A nanobody against a Bacillus MinD family ATPase domain protein

The nanobody covers a largely hydrophobic patch of helices on a Bacillus MinD family ATPase domain protein, along with a neighboring loop and strand and the acidic end of the chain. All structures and binding changes described here are computed by a model, not measured.

Target sequence: MEYTTTCNLELSERFDYVTIDLEKQFFCIDVVNLQSNTAVLKISINLEKDETMVEGNIIQYDTLYIDTLLQGLKCIAQTCIDRNLRNQEELFAFLEEN

Starting nanobody: DVQLVESGGGLVQPGGSLRLSCAASGFTFFFRGMSWFRQAPGKEREFIGAISWYGGGTYYAVSEKGRFTISRDNSKNTLYLQMNSLRPEDTAVYYCAAGYGLRVGTSPSSYKYWGQGTLVTVSS

The predicted pose of the binder on its target:
Amino acid sequence: MEYTTTCNLELSERFDYVTIDLEKQFFCIDVVNLQSNTAVLKISINLEKDETMVEGNIIQYDTLYIDTLLQGLKCIAQTCIDRNLRNQEELFAFLEEN
Amino acid sequence: DVQLVESGGGLVQPGGSLRLSCAASGFTFFFRGMSWFRQAPGKEREFIGAISWYGGGTYYAVSEKGRFTISRDNSKNTLYLQMNSLRPEDTAVYYCAAGYGLRVGTSPSSYKYWGQGTLVTVSS
């Protein structure tokens, strides 16, 4: 077991913001496994209703960390509203500067 | 002002343990992936490991598997590195690094902010 081409790799899950809807306060995020490049979880957040839904294989996540992840995603969603960040590019630019 | 301040370095005997801390200020700690690197004299900075912004994903260089543990306390804006079974080849300056955002990677180019480093010397 060894390979091959040496590259610097992105290590964390990738968070793809599929939907940022500030008027509906609705956010849809794909958590993507970088090794398989497939979505592991699909998370939707409705801040107006204070509702969070998680689809996918949640068993591989420690319960404590999934709660922290969801709380963090809600904070980021609120930041999108407070700062009028309407898409992923604007959000990531904001996070990089703050 | 952004600051990352490492502490906890020092002289330790082979087989010993050290716990390094990195205190962060001046940016939103919770929104950033964090990492530890080290640099021995005459060598490039070497990736040790990283931890996701929410704390649930930890990633380690293959050579460090099982000896080092990365953790973070977002309420204290602090990153930790627990190092066990230390060897003379672990002698280096250890650096804390903060990503550009949520992501982490194995390259120094993945990180926006860097600490000044703390020296760890492992010697008989």

Each mutant is compared with the template, the best design so far, which is initially the starting nanobody. Mutations are always in the binder.

With Phe31Leu/Leu102Ala, computed binding goes down sharply. In the template, Phe31 in CDR1 and Leu102 in CDR3 both rest on target Ile76 and Leu95, and Leu102 also reaches target Phe15. The mutant cannot be placed reliably, but smaller side chains probably leave this hydrophobic patch underfilled.

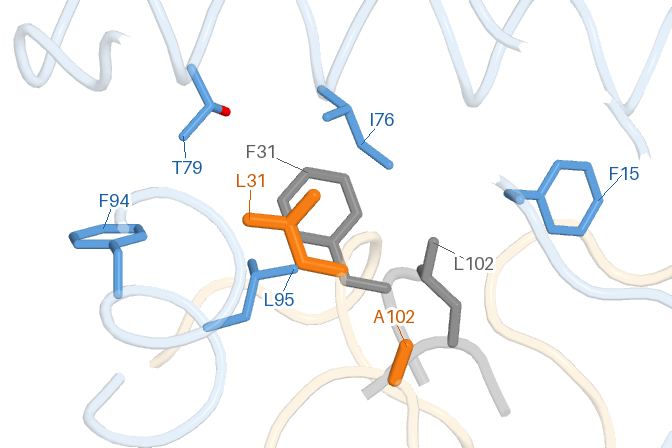
Phe31Leu/Leu102Ala near target Phe15, Ile76 and Leu95, with old side chains gray, new ones orange and target residues blue. Dashes in these pictures mark polar contacts in a single prediction; some don't hold up in repeat predictions, and the text doesn't count them.

Arg32Glu/Tyr54Asn/Gly55Glu/Tyr100Trp is predicted to bind far more weakly. Arg32 in CDR1 normally hydrogen-bonds to the target backbone at Leu95 and Glu96, while Tyr54 in CDR2 covers target Phe15, Tyr65 and Leu69. No dependable structure emerges; added negative charge near an acidic surface and lost aromatic packing are both plausible causes.

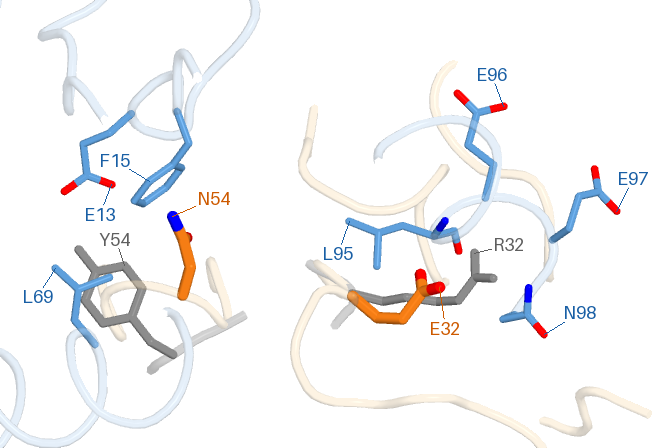
Tyr54Asn and Arg32Glu laid onto the template's pose, near target Glu13, Phe15 and Glu96.

Arg32Trp/Tyr54Trp/Tyr59Met/Arg103Asp is far inferior by the score. It removes the side chains that hydrogen-bond to target Glu13 and to the backbone of Leu11, Leu95 and Glu96. That loss may matter, though the new side chains' positions are uncertain.

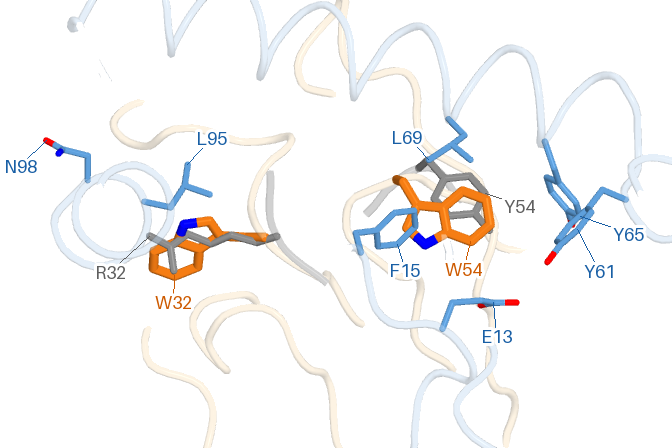
Tyr54Trp and Arg32Trp near target Glu13, Tyr65 and Leu95.

Gly101Ala is predicted to stabilize the complex and becomes the template. The CDR3 glycine has no lasting contact, whereas alanine nestles against target Phe92, Leu95 and Glu96, and its backbone hydrogen-bonds to Glu96. The binder shifts, bringing its Phe31 onto target Phe94. The added methyl probably fills a small gap and may stiffen the loop.

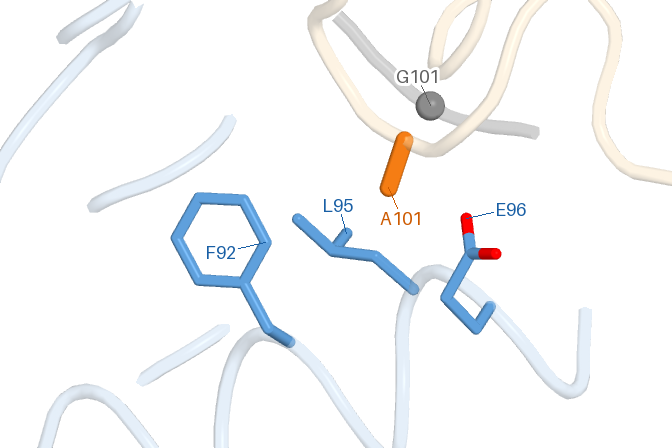
Gly101Ala beside target Phe92, Leu95 and Glu96.

Phe31Leu/Ala101Gly/Leu102Phe/Thr106Ala sends computed binding steeply down. The new methyl disappears, and positions 31 and 102, which also meet target Leu95, change shape. Packing there probably suffers, but no trustworthy pose is available to check.

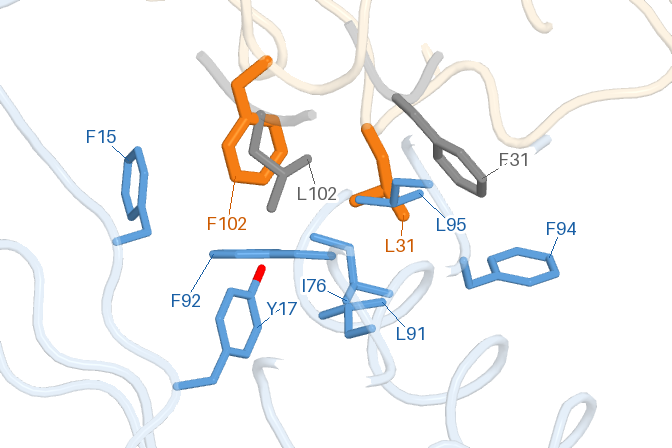
Leu102Phe and Phe31Leu near target Phe15, Ile76 and Leu95.

Phe31Tyr/Ser110Asp is predicted to bind more tightly, and both mutations are kept. Tyr31 retains the contacts of phenylalanine with target Ile76, Phe94, Leu95 and Asn98, while Asp110 in CDR3 only grazes target Leu34. These contacts explain little. The benefit may lie elsewhere in CDR3, where Leu102 reaches target Tyr17 and Val104 pairs backbones with target Glu13.

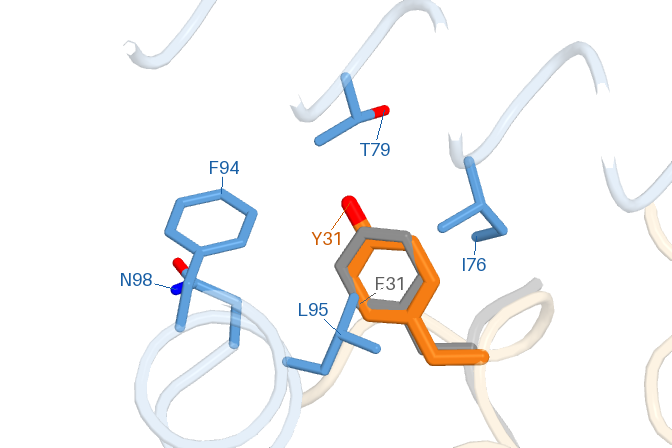
Phe31Tyr near target Ile76, Phe94, Leu95 and Asn98.

Thr28Asn, in CDR1, is inferior by the score. Asparagine keeps the backbone hydrogen bond to target Asn98 and adds packing there, but binder Tyr31 loses target Phe94 and Asn98. That loss may outweigh new contacts with the target's N-terminal segment.

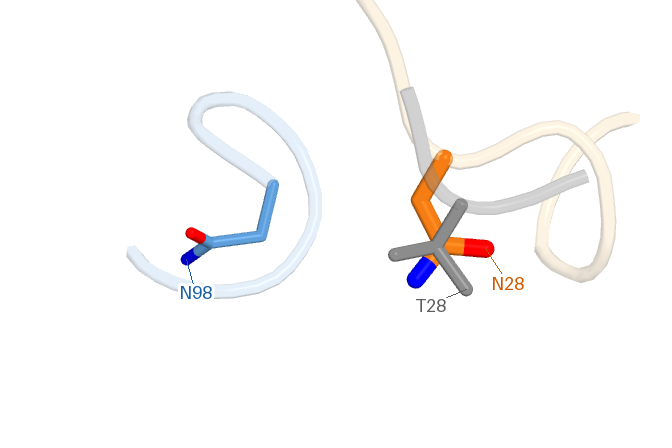
Thr28Asn beside target Asn98.

Tyr31Phe/Ala101Gly, which restores two starting residues, is predicted to destabilize the complex greatly. Glycine gives up the packing on target Phe92, Leu95 and Glu96, and the ring at 31 keeps only target Ile76 and Leu95. As the pose shifts, binder Arg32 loses its salt bridge to target Glu96. This fits the earlier inference that alanine helps seat the binder.

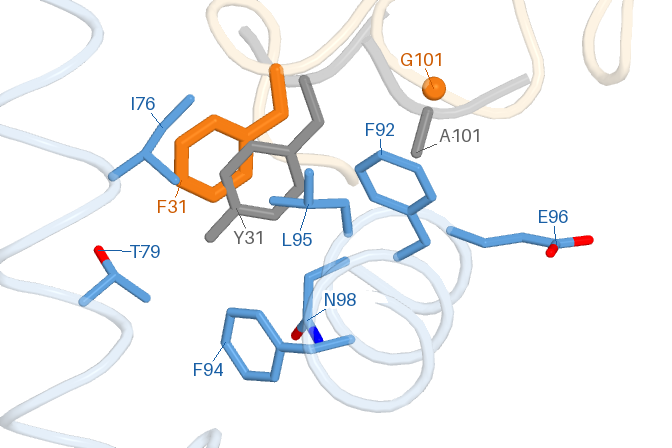
Tyr31Phe/Ala101Gly near target Ile76, Phe92, Leu95 and Glu96.

Gly56Trp is predicted to bind more weakly. The CDR2 glycine only brushes target Tyr65 and Thr68, and tryptophan settles against Thr68. Yet binder Tyr31 loses target Phe94 and Asn98, suggesting that a local gain can disturb packing across the interface.

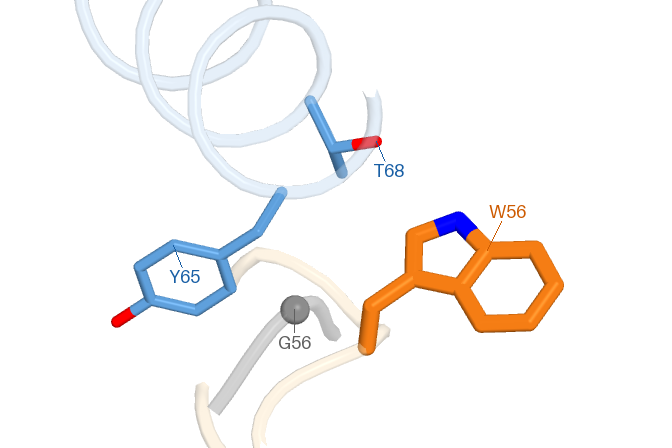
Gly56Trp near target Tyr65 and Thr68.

For Trp53Thr, computed binding goes down a long way. This CDR2 tryptophan spans target Phe15, Gly72, Leu73 and Ile76, where the glycine likely leaves room on the helix for a broad ring. Threonine makes no consistent contact, the pose shifts, and binder Tyr31 leaves target Ile76.

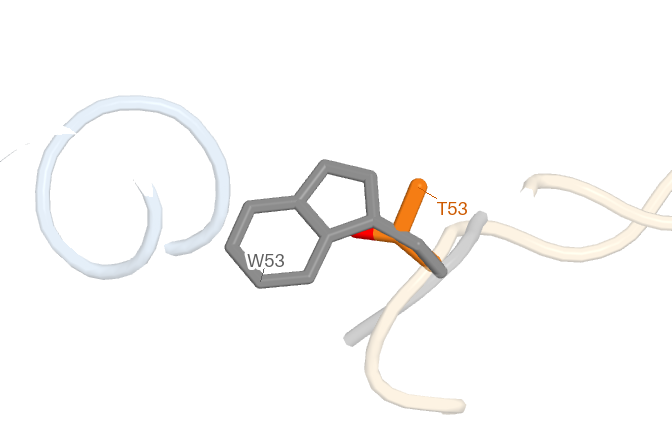
Trp53Thr with the old binder laid onto the new pose and no target residue near enough to draw.

Phe30Leu/Trp53Tyr/Tyr59Ile/Ala101His is predicted to bind much more weakly. No convincing complex is modelled. Smaller side chains at 30 and 53 may uncover the helix around target Gly72, and histidine may crowd the space that alanine occupies.

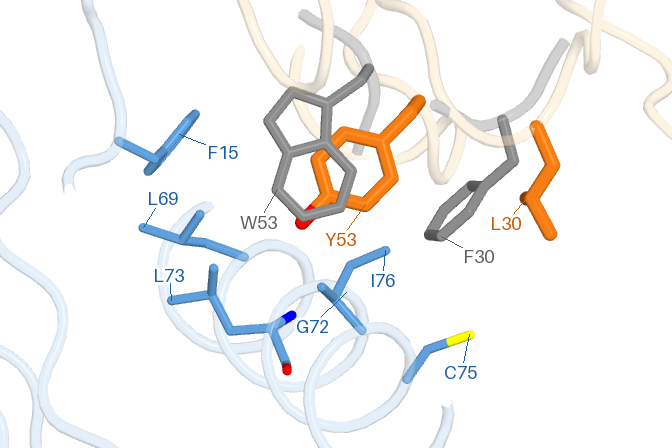
Trp53Tyr and Phe30Leu near target Phe15, Gly72, Cys75 and Ile76.

Tyr54Val/Gly55Tyr/Tyr100Asn/Thr106His comes out far inferior by the score. In the template, Tyr54 hydrogen-bonds to target Glu13 and Tyr65 and lies against Phe15, Thr68 and Leu69, while Tyr100 in CDR3 rests on target Glu96. Valine lacks both the reach and the hydroxyl to bridge strand and helix in that way, though with the pose unresolved no single mutation can be blamed.

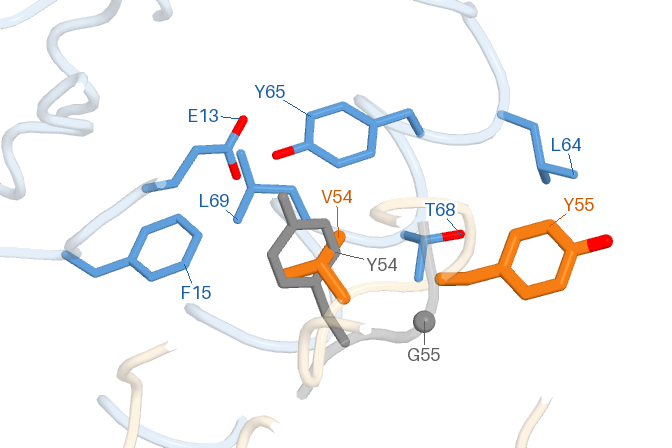
Tyr54Val and Gly55Tyr near target Glu13, Phe15, Tyr65 and Thr68.

With Tyr59Phe/Val104His/Thr106Arg/Pro108Ala, computed binding goes up, and all four mutations enter the template. In CDR3, His104 keeps valine's backbone pairing with target Glu13 while adding a side-chain hydrogen bond to it and contact with target Phe15. Arg106 forms a salt bridge with target Glu10, where threonine hardly met the target. Phe59 in CDR2 loses the hydrogen bond to Glu13 but stays on target Glu10 and Leu11, and position 108 remains out of contact. The new polar pairings with glutamates are plausible contributors, although this mutant cannot separate them.

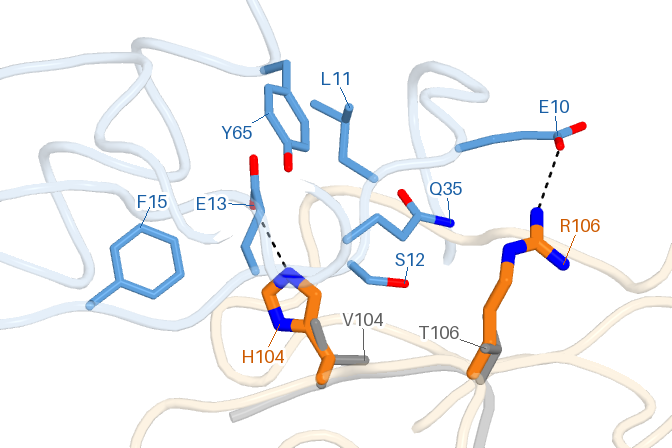
Val104His and Thr106Arg near target Glu10, Glu13 and Phe15.

Tyr31Lys/Gly55Leu/Leu102Phe/Gly105Gln is predicted to destabilize the complex severely. Lysine brings a charge to a position facing target Ile76, Phe94 and Leu95, and phenylalanine may not fit where Leu102 sits among target Phe15, Tyr17, Ile76, Phe92 and Leu95. Both ideas remain guesses, since the mutant finds no reliable placement.

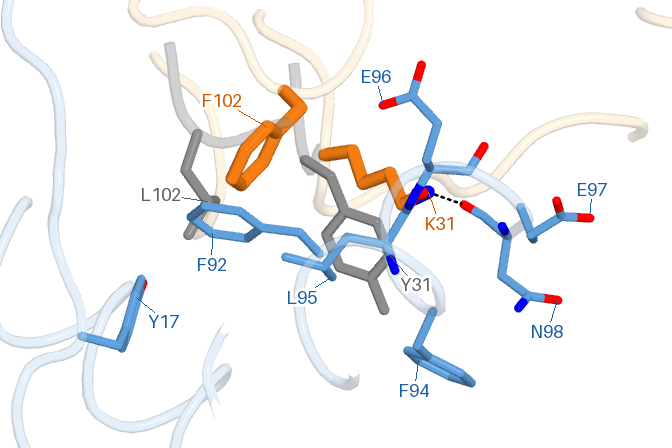
Leu102Phe and Tyr31Lys near target Tyr17, Phe92, Phe94 and Leu95.

Trp53Ile/His104Ile drives computed binding far down. Ile53 touches target Phe15 and Leu69 but abandons Gly72, Leu73 and Ile76. Ile104 retains the backbone pairing with target Glu13 while losing the side-chain hydrogen bond and the contact with Phe15. Hydrophobicity alone seems a poor substitute for the shape of these rings.

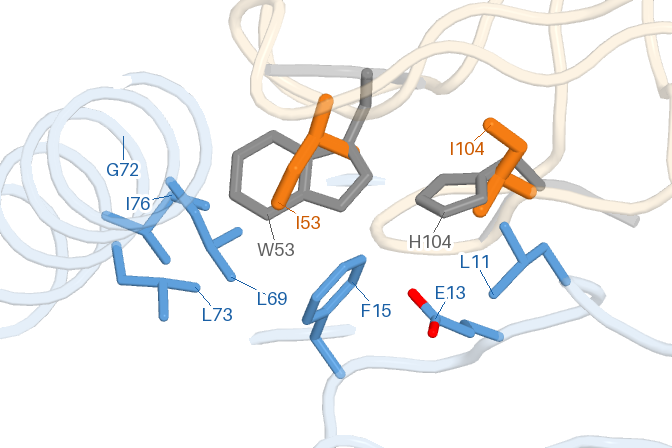
His104Ile and Trp53Ile near target Glu13, Phe15, Leu69 and Gly72.

Arg106Leu is predicted to bind more weakly. Leucine lies against target Leu11 and its backbone hydrogen-bonds to Ser12, but the salt bridge to target Glu10 is gone. This single mutation suggests that the charge pair is worth more here than the extra hydrophobic contact.

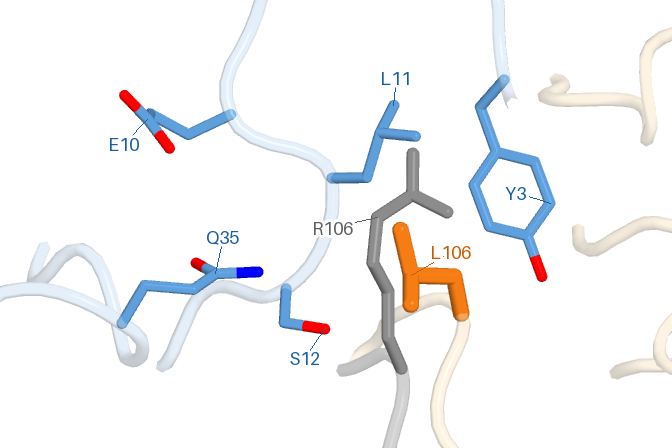
Arg106Leu near target Glu10, Leu11 and Ser12.

Gly55Lys/Arg103Lys is inferior by a wide margin in the score. Lys55 in CDR2 leans on target Thr68, which glycine only skims, and Lys103 in CDR3 keeps arginine's packing on target Arg14 and Leu34. These local contacts do not explain the drop, although CDR1 loses contacts with target Cys75, Phe94 and Asn98.

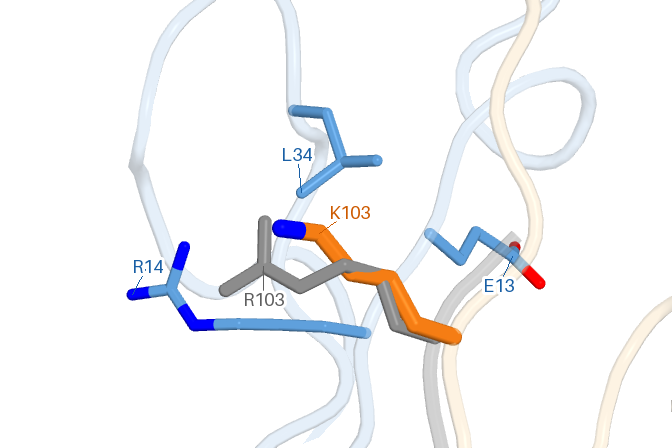
Arg103Lys near target Glu13, Arg14 and Leu34.

Tyr31Asn/Ile51Gly/Thr58His/His104Val is predicted to destabilize the complex. Asn31 scarcely reaches the hydrophobic patch that tyrosine covers, and Val104 keeps only the backbone pairing with target Glu13. In CDR2, Gly51 loses a faint contact with target Tyr3, and His58 trades target Thr5 for Leu9 and Tyr65. Thinner packing at 31 and 104 is a likely part of the cost.

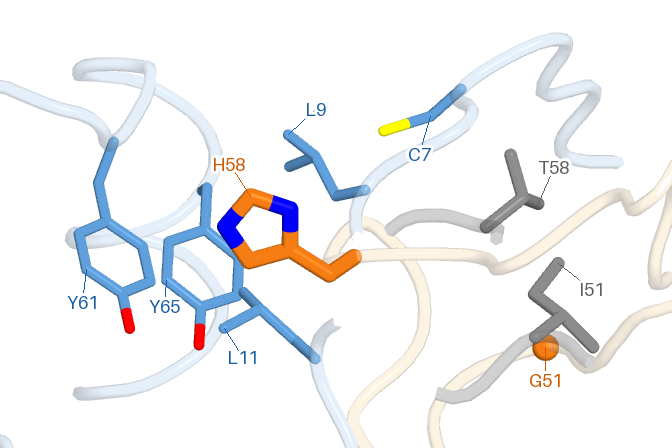
Thr58His and Ile51Gly with the old binder laid onto the new pose, near target Cys7, Leu9 and Tyr65.

The best design carries Phe31Tyr/Tyr59Phe/Gly101Ala/Val104His/Thr106Arg/Pro108Ala/Ser110Asp. It is predicted to bind far more tightly than the starting nanobody, and its interface is modelled with confidence.

Final nanobody: DVQLVESGGGLVQPGGSLRLSCAASGFTFFYRGMSWFRQAPGKEREFIGAISWYGGGTFYAVSEKGRFTISRDNSKNTLYLQMNSLRPEDTAVYYCAAGYALRHGRSASDYKYWGQGTLVTVSS

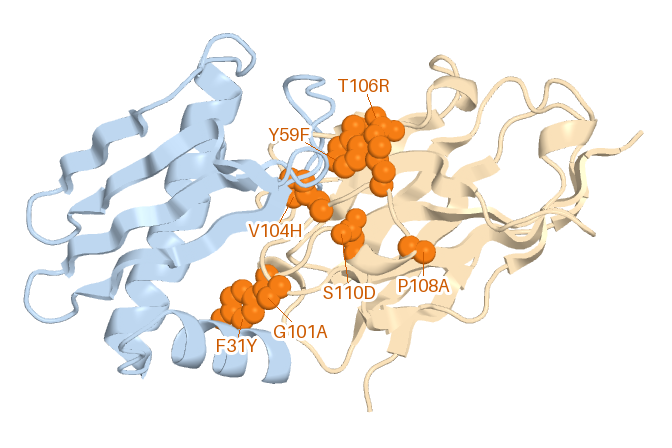
The final complex, with the target pale blue, the binder pale orange and side chains that differ from the start as orange spheres.

The predictions favor a binder that closely fills the hydrophobic surface around target Phe15, Ile76, Phe92 and Leu95. The clearest cases, each tested alone, are the broad tryptophan ring at binder position 53 and the small alanine at 101. Combined mutants also point to aromatic rings at 31 and 54 and leucine at 102. Around this core, the predictions favor partners for the target's glutamates: binder Arg32 for Glu96, Arg106 for Glu10 and His104 for Glu13, with the CDR3 backbone paired along the target strand. They argue against shrinking the core side chains, putting charge or a small polar group at 31, and adding bulk at 55, 56 or 102, though most of those warnings come from mutants with several changes.